# Refining a nanobody against a DUF6974 protein

The target is a DUF6974 domain-containing protein from Pseudomonadota, and the binder is a 112-residue nanobody. Every structure and binding effect here is computed, not measured.

Target sequence: MSDIFTSVVLVTFPSEVQYDNWLTKFKTFYNKKAIEFLSENGQISQRASRVWGDDVIRITIIWTYRDYDAYERCQKFHSQWGKVGGKYIAKASGYRGYEVWSDLDVISQG

Starting nanobody: EVQLVESGGGLVQAGGSLRLSCVASGIKFTSGFAAWYRQPPGNERDWVATIDEEDTYYADSVKGRFTVSRDNAKNTLYLQMNSLEPEDTATYYCWDHNNVIWGQGTLVTVSS

Here is the predicted structure of the unmutated complex.
């Protein structure tokens, strides 16, 4: 088992217009300095993907952190995004846990 | 050297108004996200309002009473506070998201 901590949020939007507005502001909010700050506080990655095959407009956002303490430090920053992004969304569901396997474990066995 | 300096706080009676200013130096406020937070005595820092180039966002407790704005020429963020209530008593902080920095705060006291 690793200390790597993962957070996954599923965001559902009421319309394509609200999704487009949200995404534009998300990209502006998570600028280079923001990402550098998060990395310094232990965030490893942040990725957002549009969900395929749904009648519902939806994305997944996946974060990984060095450990739980890094997750907590970074949450103060991410909550600021919530104050802006929340205006545009219909629903969000979150799931969190420790990483139990990574392909990097296999690659490093060479 | 990068600084945010808040001013305009003070003592005001309930129902009164104040305008807070946050002047930036060493950076430009002219785009992106900036915000006001407040910390009531003995409590956590609470979000008040956020501004970006197109929109403003407000906590429910201040909607209709507070207005956030930005003056690019003066490199200044403002918070106009009307119809002040004793519950608005707090130290108010300016936040510049683009550069990930806080100001030092300005105290607002609202008396009944």
């Amino acid at each position: 088992m690793s200390d790597i901590f993962t957070s996954v949020v599923l965001v559902t939007f009421p319309s394509e217009v609200q999704y487009d507005n949200w995404l534009t502001k998300f990209k502006t909010f998570y600028n280079k300095k923001a990402i550098e700050f998060l990395s310094e506080n232990g965030q490893i990655s942040q990725r957002a993907s549009r969900v395929w095959g749904d009648d519902v407009i939806r994305i997944t956002i996946i974060w990984t952190y060095r450990d739980y303490d890094a997750y907590e430090r970074c949450q103060k920053f991410h909550s600021q995004w919530g104050k802006v992004g929340g205006k545009y969304i219909a629903k969000a569901s979150g799931y969190r846990g420790y990483e139990v396997w990574s392909d990097l474990d296999v690659i490093s066995q060479g | 050297e990068v600084q945010l300096v808040e001013s305009g706080g003070g003592l005001v009676q309930a129902g009164g108004s104040l305008r807070l200013s946050c002047v930036a130096s060493g950076i430009k406020f002219t785009s992106g996200f900036a915000a006001w937070y407040r910390q009531p005595p003995g409590n956590e820092r609470d979000w008040v309002a956020t501004i970006d180039e197109e929109d403003t966002y407000y906590a429910d407790s201040v909607k209709g009473r507070f207005t956030v704005s930005r003056d690019n020429a003066k490199n200044t963020l403002y918070l106009q506070m009307n119809s002040l209530e004793p519950e608005d008593t707090a130290t108010y902080y300016c936040w510049d998201h683009n550069n990930v920095i806080w100001g030092q705060g300005t105290l607002v006291t609202v008396s009944s």

Numbering runs sequentially along each chain, without an antibody scheme. The target's site is mostly helical, mixing lysines (Lys25, Lys33, Lys83, Lys87) with hydrophobic or aromatic residues (Phe29, Ala34, Phe37, Phe77, Val84, Tyr88) and the polar Thr28, Asn31 and Gln80.

## Trial 1: G32R/D52E

With G32R/D52E in place, the nanobody is predicted to bind far worse than the starting design. In CDR1, Gly32 only grazes target Thr28, while Asp52 in CDR2 forms a salt bridge with target Lys25. The variant cannot be placed reliably on the target. Both substitutions add bulk, so crowding is possible, but their effects cannot be separated here.

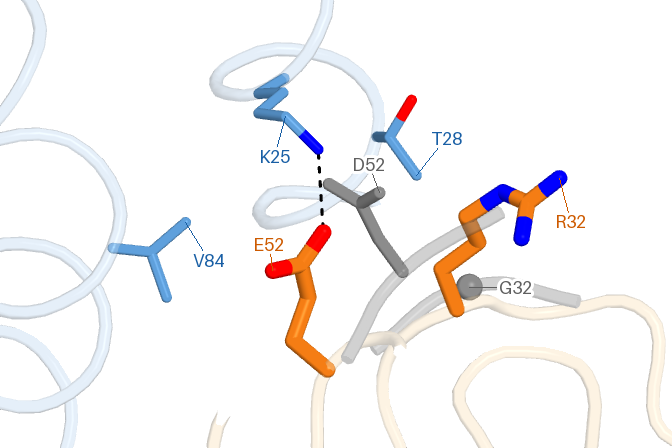
G32R/D52E near target Lys25, Thr28 and Val84, with old side chains in gray, new ones in orange and target residues in blue. The close-ups each come from a single predicted structure, whose polar contacts are dashed; the text follows the consensus of the predictions, so the two can differ.

## Trial 2: T30G/E54T

The T30G/E54T variant is modelled to associate more readily than the starting design. Position 30 in CDR1 makes no lasting target contact as either threonine or glycine. In CDR2, the salt bridge from Glu54 to target Lys25 becomes a hydrogen bond from Thr54. Binder Asp52 and Asp55 already pair with that lysine, so a neutral partner may ease repulsion within the loop, although Gly30 could also contribute. Both substitutions carry forward.

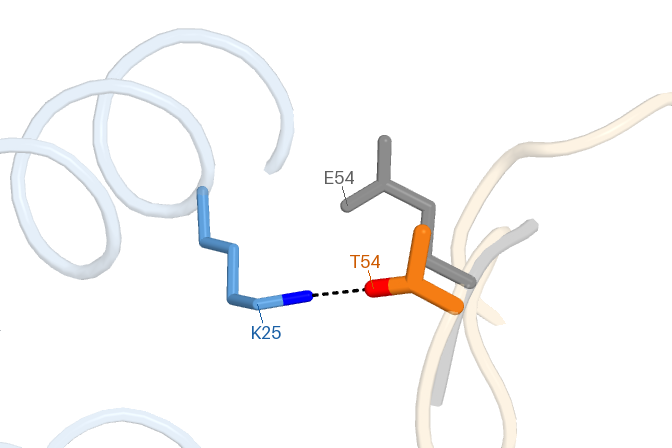
E54T beside target Lys25.

## Trial 3: F33Y/T54D

The F33Y/T54D variant is expected to bind far less avidly than the best design so far. Phe33 in CDR1 nestles among target Lys25, Thr28, Phe29 and Val84, and binder Thr54 hydrogen-bonds to Lys25. No dependable complex emerges after the change. Tyrosine may bury a hydroxyl in largely nonpolar surroundings, and aspartate may restore charge crowding in CDR2.

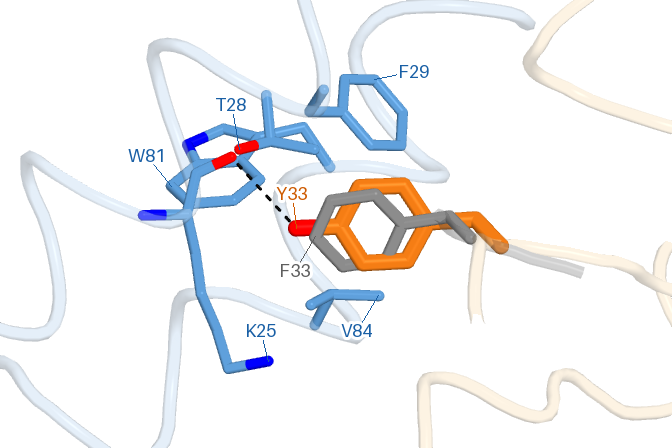
F33Y among target Lys25, Thr28, Phe29, Trp81 and Val84.

## Trial 4: D52E/H97S

There is reason to expect that D52E/H97S makes binding much weaker. Binder Asp52 pairs with target Lys25, while His97 in CDR3 hydrogen-bonds to the backbone of target Phe29 and rests against Phe29 and Phe77. The variant's binding geometry is uncertain. Serine is probably too small to replace the ring, but D52E may share responsibility.

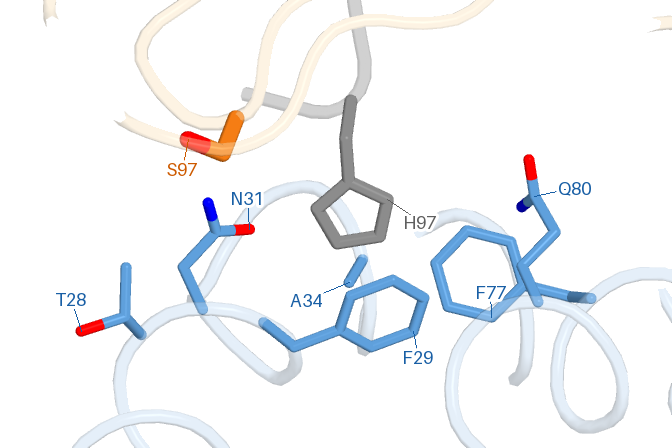
H97S near target Phe29, Asn31, Ala34 and Phe77.

## Trial 5: Y57D

The nanobody bearing Y57D greatly underperforms the best design so far in predicted binding. Tyr57 in CDR2 hydrogen-bonds to target Lys25 and Tyr88 and lies against Val84, Lys87 and Tyr88. With aspartate, no convincing bound arrangement appears. A negative charge near the target's lysines seems a poor exchange for the ring and its hydroxyl.

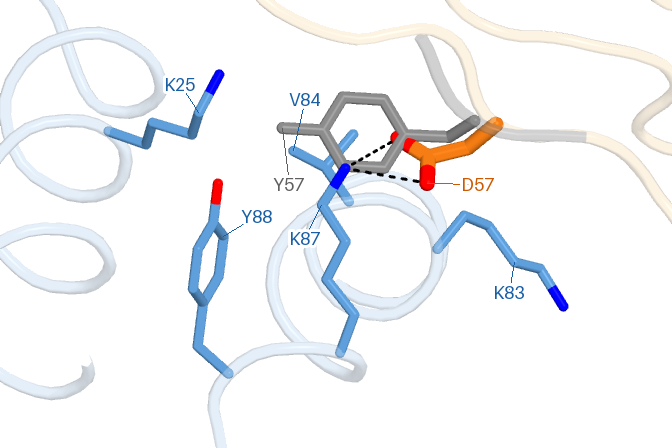
Y57D among target Lys25, Lys83, Val84, Lys87 and Tyr88.

## Trial 6: D55V/H97W

Should D55V/H97W be made, recognition of the target is predicted to deteriorate sharply. Asp55 in CDR2 forms salt bridges with target Lys25 and Lys87 and a hydrogen bond with Tyr88, none of which a valine side chain can supply. Tryptophan may also be too large for the space binder His97 occupies beside target Phe29 and Phe77. Without a trustworthy model of the complex, either explanation remains open.

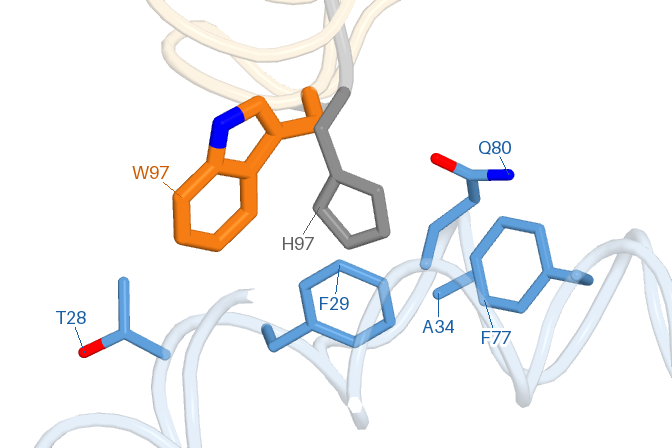
H97W near target Thr28, Phe29, Ala34, Phe77 and Gln80.

## Trial 7: Y57V

With Y57V in place, the nanobody is predicted to bind worse. Val57 merely brushes target Lys83, giving up the tyrosine's hydrogen bonds and its packing against Val84, Lys87 and Tyr88. Binder Phe33 also loses contact with target Lys25. Valine is hydrophobic, but apparently too short to cover this surface.

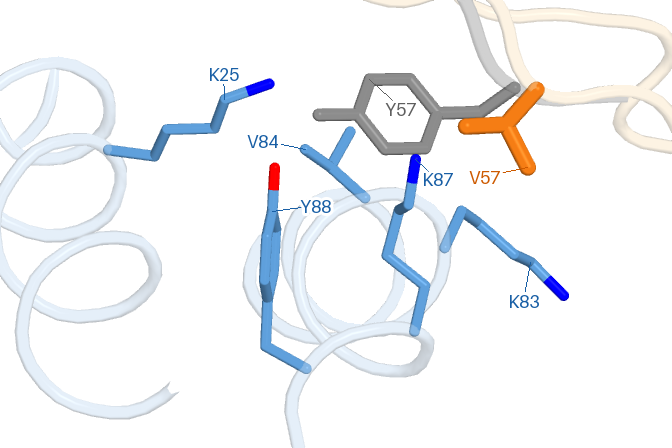
Y57V among target Lys25, Lys83, Val84, Lys87 and Tyr88.

## Trial 8: F33W/Y57G

The F33W/Y57G variant is modelled to associate far less readily than the best design so far. Binder Trp33 hydrogen-bonds to target Thr28 and contacts Phe29, Trp81 and Val84, but no longer Lys25. Gly57 only skims target Lys83 and Val84.

Elsewhere, binder Glu44 gains a salt bridge to target Lys76, binder Thr50 a hydrogen bond to target Gln80, and binder Asp55 packing against target Lys25. Binder Trp95, however, loses its hold on Gln80. The new contacts apparently fail to make up for the lost ones.

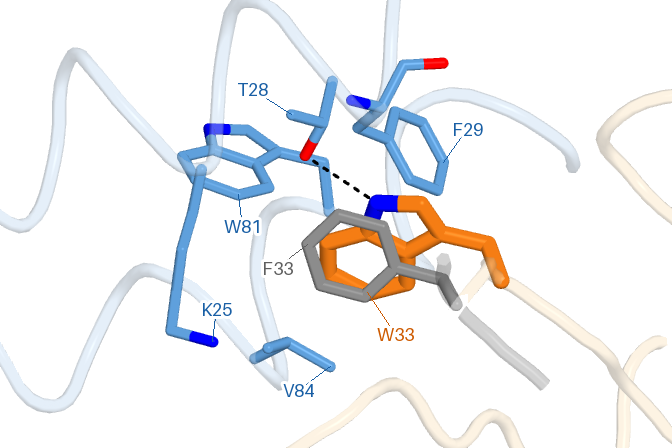
F33W among target Lys25, Thr28, Phe29, Trp81 and Val84.

## Trial 9: Y57L

The Y57L variant is expected to bind far less avidly than the best design so far. Leucine offers neither the flat ring that meets target Val84, Lys87 and Tyr88 nor a hydroxyl for hydrogen bonding. Its placement is unresolved, so the contacts do not explain why it fares worse than valine.

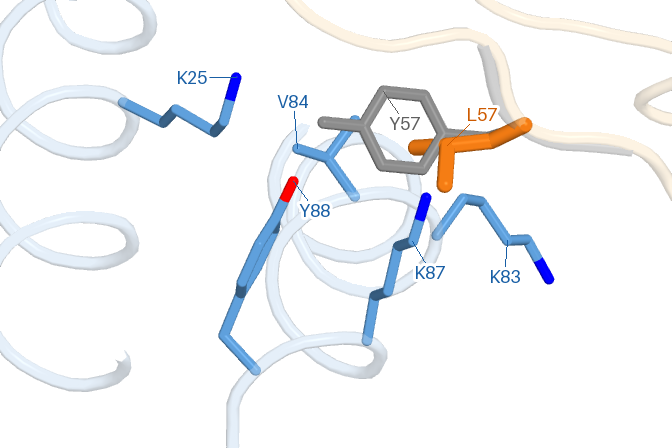
Y57L overlaid on the earlier design's pose, near target Lys25, Val84, Lys87 and Tyr88.

## Trial 10: N98D

There is reason to expect that N98D leaves binding about the same. Position 98 in CDR3 keeps its backbone hydrogen bond to target Asn31, which plausibly depends little on the side chain. The substitution is not carried forward.

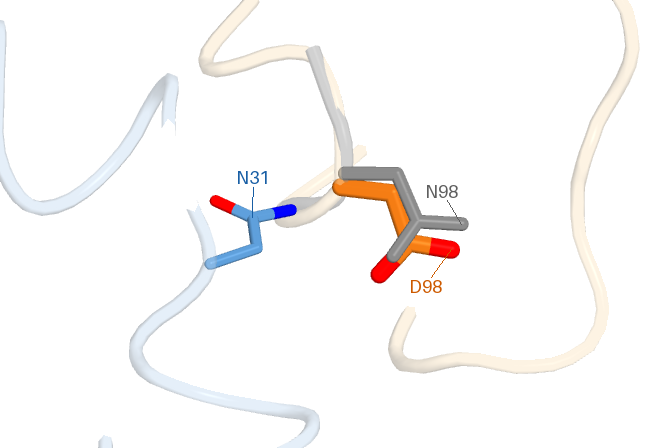
N98D beside target Asn31.

## Trial 11: D52E

The nanobody bearing D52E alone underperforms the best design so far in computed binding. Glu52 keeps the salt bridge to target Lys25, but binder Thr54 and Tyr57 lose their hydrogen bonds to that lysine, and binder Asp55 loses its bond to target Tyr88. An extra methylene seems enough to disturb the surrounding network, even with charge conserved.

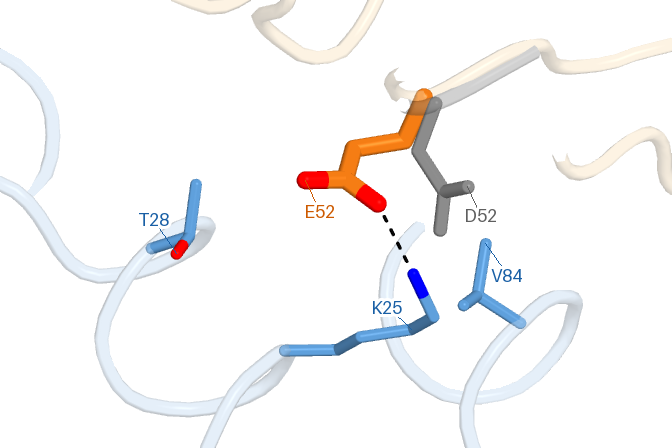
D52E near target Lys25, Thr28 and Val84.

## Trial 12: D52P/Y57F

Should D52P/Y57F be made, recognition is predicted to deteriorate greatly. Proline removes the charge that pairs with target Lys25 and constrains the CDR2 backbone. Phenylalanine keeps a ring but lacks the hydroxyl for bonding to target Lys25 and Tyr88. The variant yields no reliable complex, and the paired change leaves the value of the hydroxyl alone unknown.

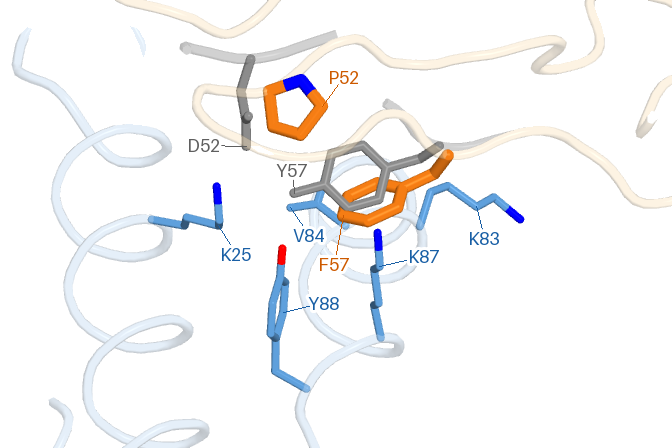
D52P/Y57F overlaid on the earlier design's pose, near target Lys25, Val84, Lys87 and Tyr88.

## Trial 13: W95Y

With W95Y in place, the nanobody is predicted to bind better. Tyr95 in CDR3 hydrogen-bonds to target Gln80 and rests against it, just as tryptophan does. The smaller ring may fit more comfortably, but the contacts themselves do not explain the gain. W95Y joins T30G/E54T in the best design so far.

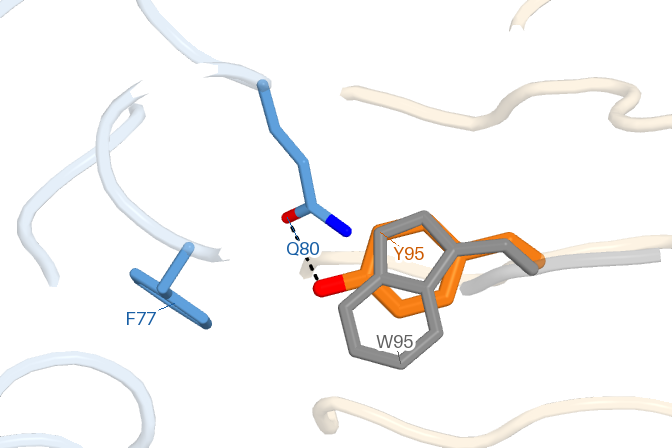
W95Y beside target Phe77 and Gln80.

## Trial 14: V100L

The V100L variant is modelled to associate more readily than the best design so far. Like valine, Leu100 in CDR3 lies against target Lys33, Phe37 and Phe77, and its longer reach may fill this patch better. Binder Asn99 gains a hydrogen bond to target Lys33, and binder Thr56 a backbone hydrogen bond to target Lys87. Binder Tyr95 meanwhile gives up its bond and packing with target Gln80. V100L carries forward.

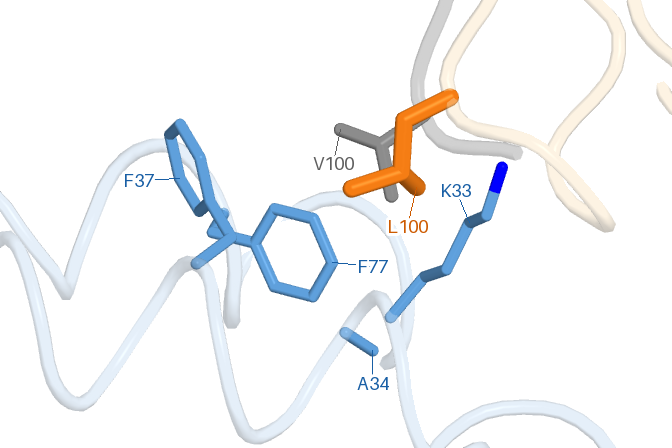
V100L among target Lys33, Ala34, Phe37 and Phe77.

## Trial 15: F33W/D52S

The F33W/D52S variant is expected to bind far less avidly than the best design so far. Tryptophan enlarges the ring lodged among target Lys25, Thr28, Phe29 and Val84, while serine removes a salt bridge to Lys25. Either could be costly, but the modelled complex is too uncertain to show new contacts.

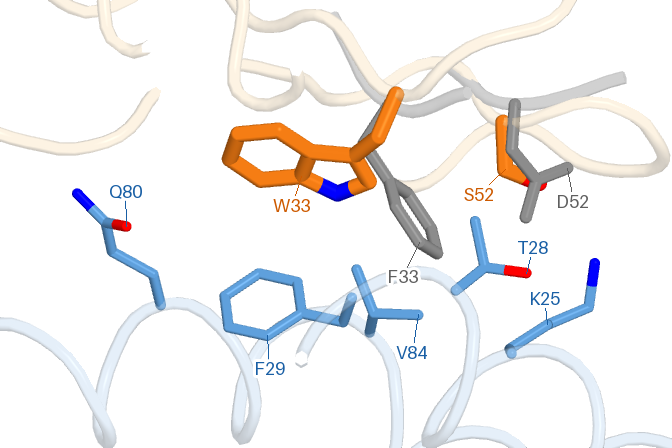
F33W/D52S overlaid on the earlier design's pose, near target Lys25, Thr28, Phe29 and Val84.

## Trial 16: Y95R

There is reason to expect that Y95R makes binding much weaker. Binder Tyr95 now has only glancing contact with target Phe77 and Gln80, so lost contacts hardly explain the drop. The variant finds no well-defined position on the target. Perhaps an aromatic ring supports CDR3, or a positive charge suits this lysine-rich site poorly.

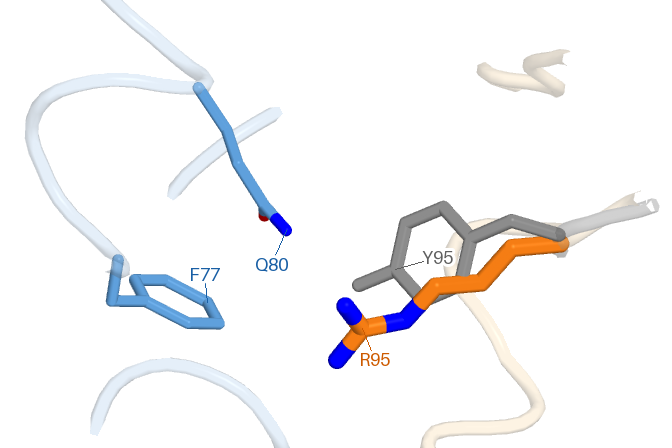
Y95R overlaid on the earlier design's pose, beside target Phe77 and Gln80.

## The final design

The best design overall carries T30G/E54T/W95Y/V100L. It is predicted to bind far better than the starting nanobody, and its interface is modelled with confidence.

Final sequence: EVQLVESGGGLVQAGGSLRLSCVASGIKFGSGFAAWYRQPPGNERDWVATIDETDTYYADSVKGRFTVSRDNAKNTLYLQMNSLEPEDTATYYCYDHNNLIWGQGTLVTVSS

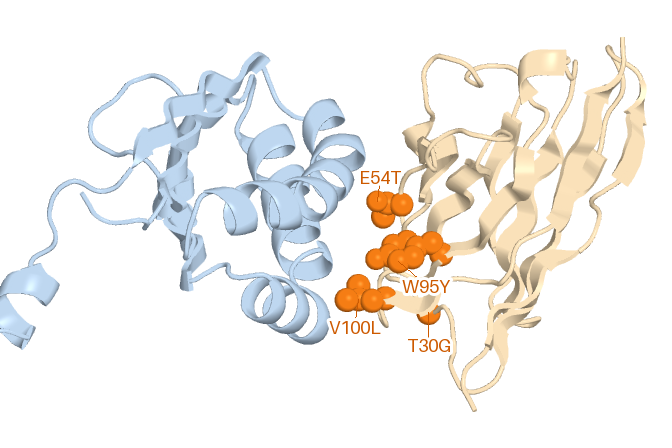
The final complex, with the target in pale blue, the binder in pale orange and the side chains that differ from the start as orange spheres.

## What this target wants from a binder

The predictions favor a precisely spaced CDR2 network around target Lys25, Lys87 and Tyr88. On the binder, that means a short aspartate at 52, tyrosine at 57 and probably aspartate at 55. Neutral threonine suits position 54, though its benefit is seen only alongside Gly30.

For packing, they favor binder Leu100 against target Lys33, Phe37 and Phe77, and tyrosine over tryptophan at binder position 95. Binder Phe33 and His97, both against target Phe29, appear worth keeping, although their replacements are tested only alongside other substitutions.

The predictions argue against lengthening binder Asp52, exchanging Tyr57 for an aliphatic or acidic residue, and placing arginine at 95.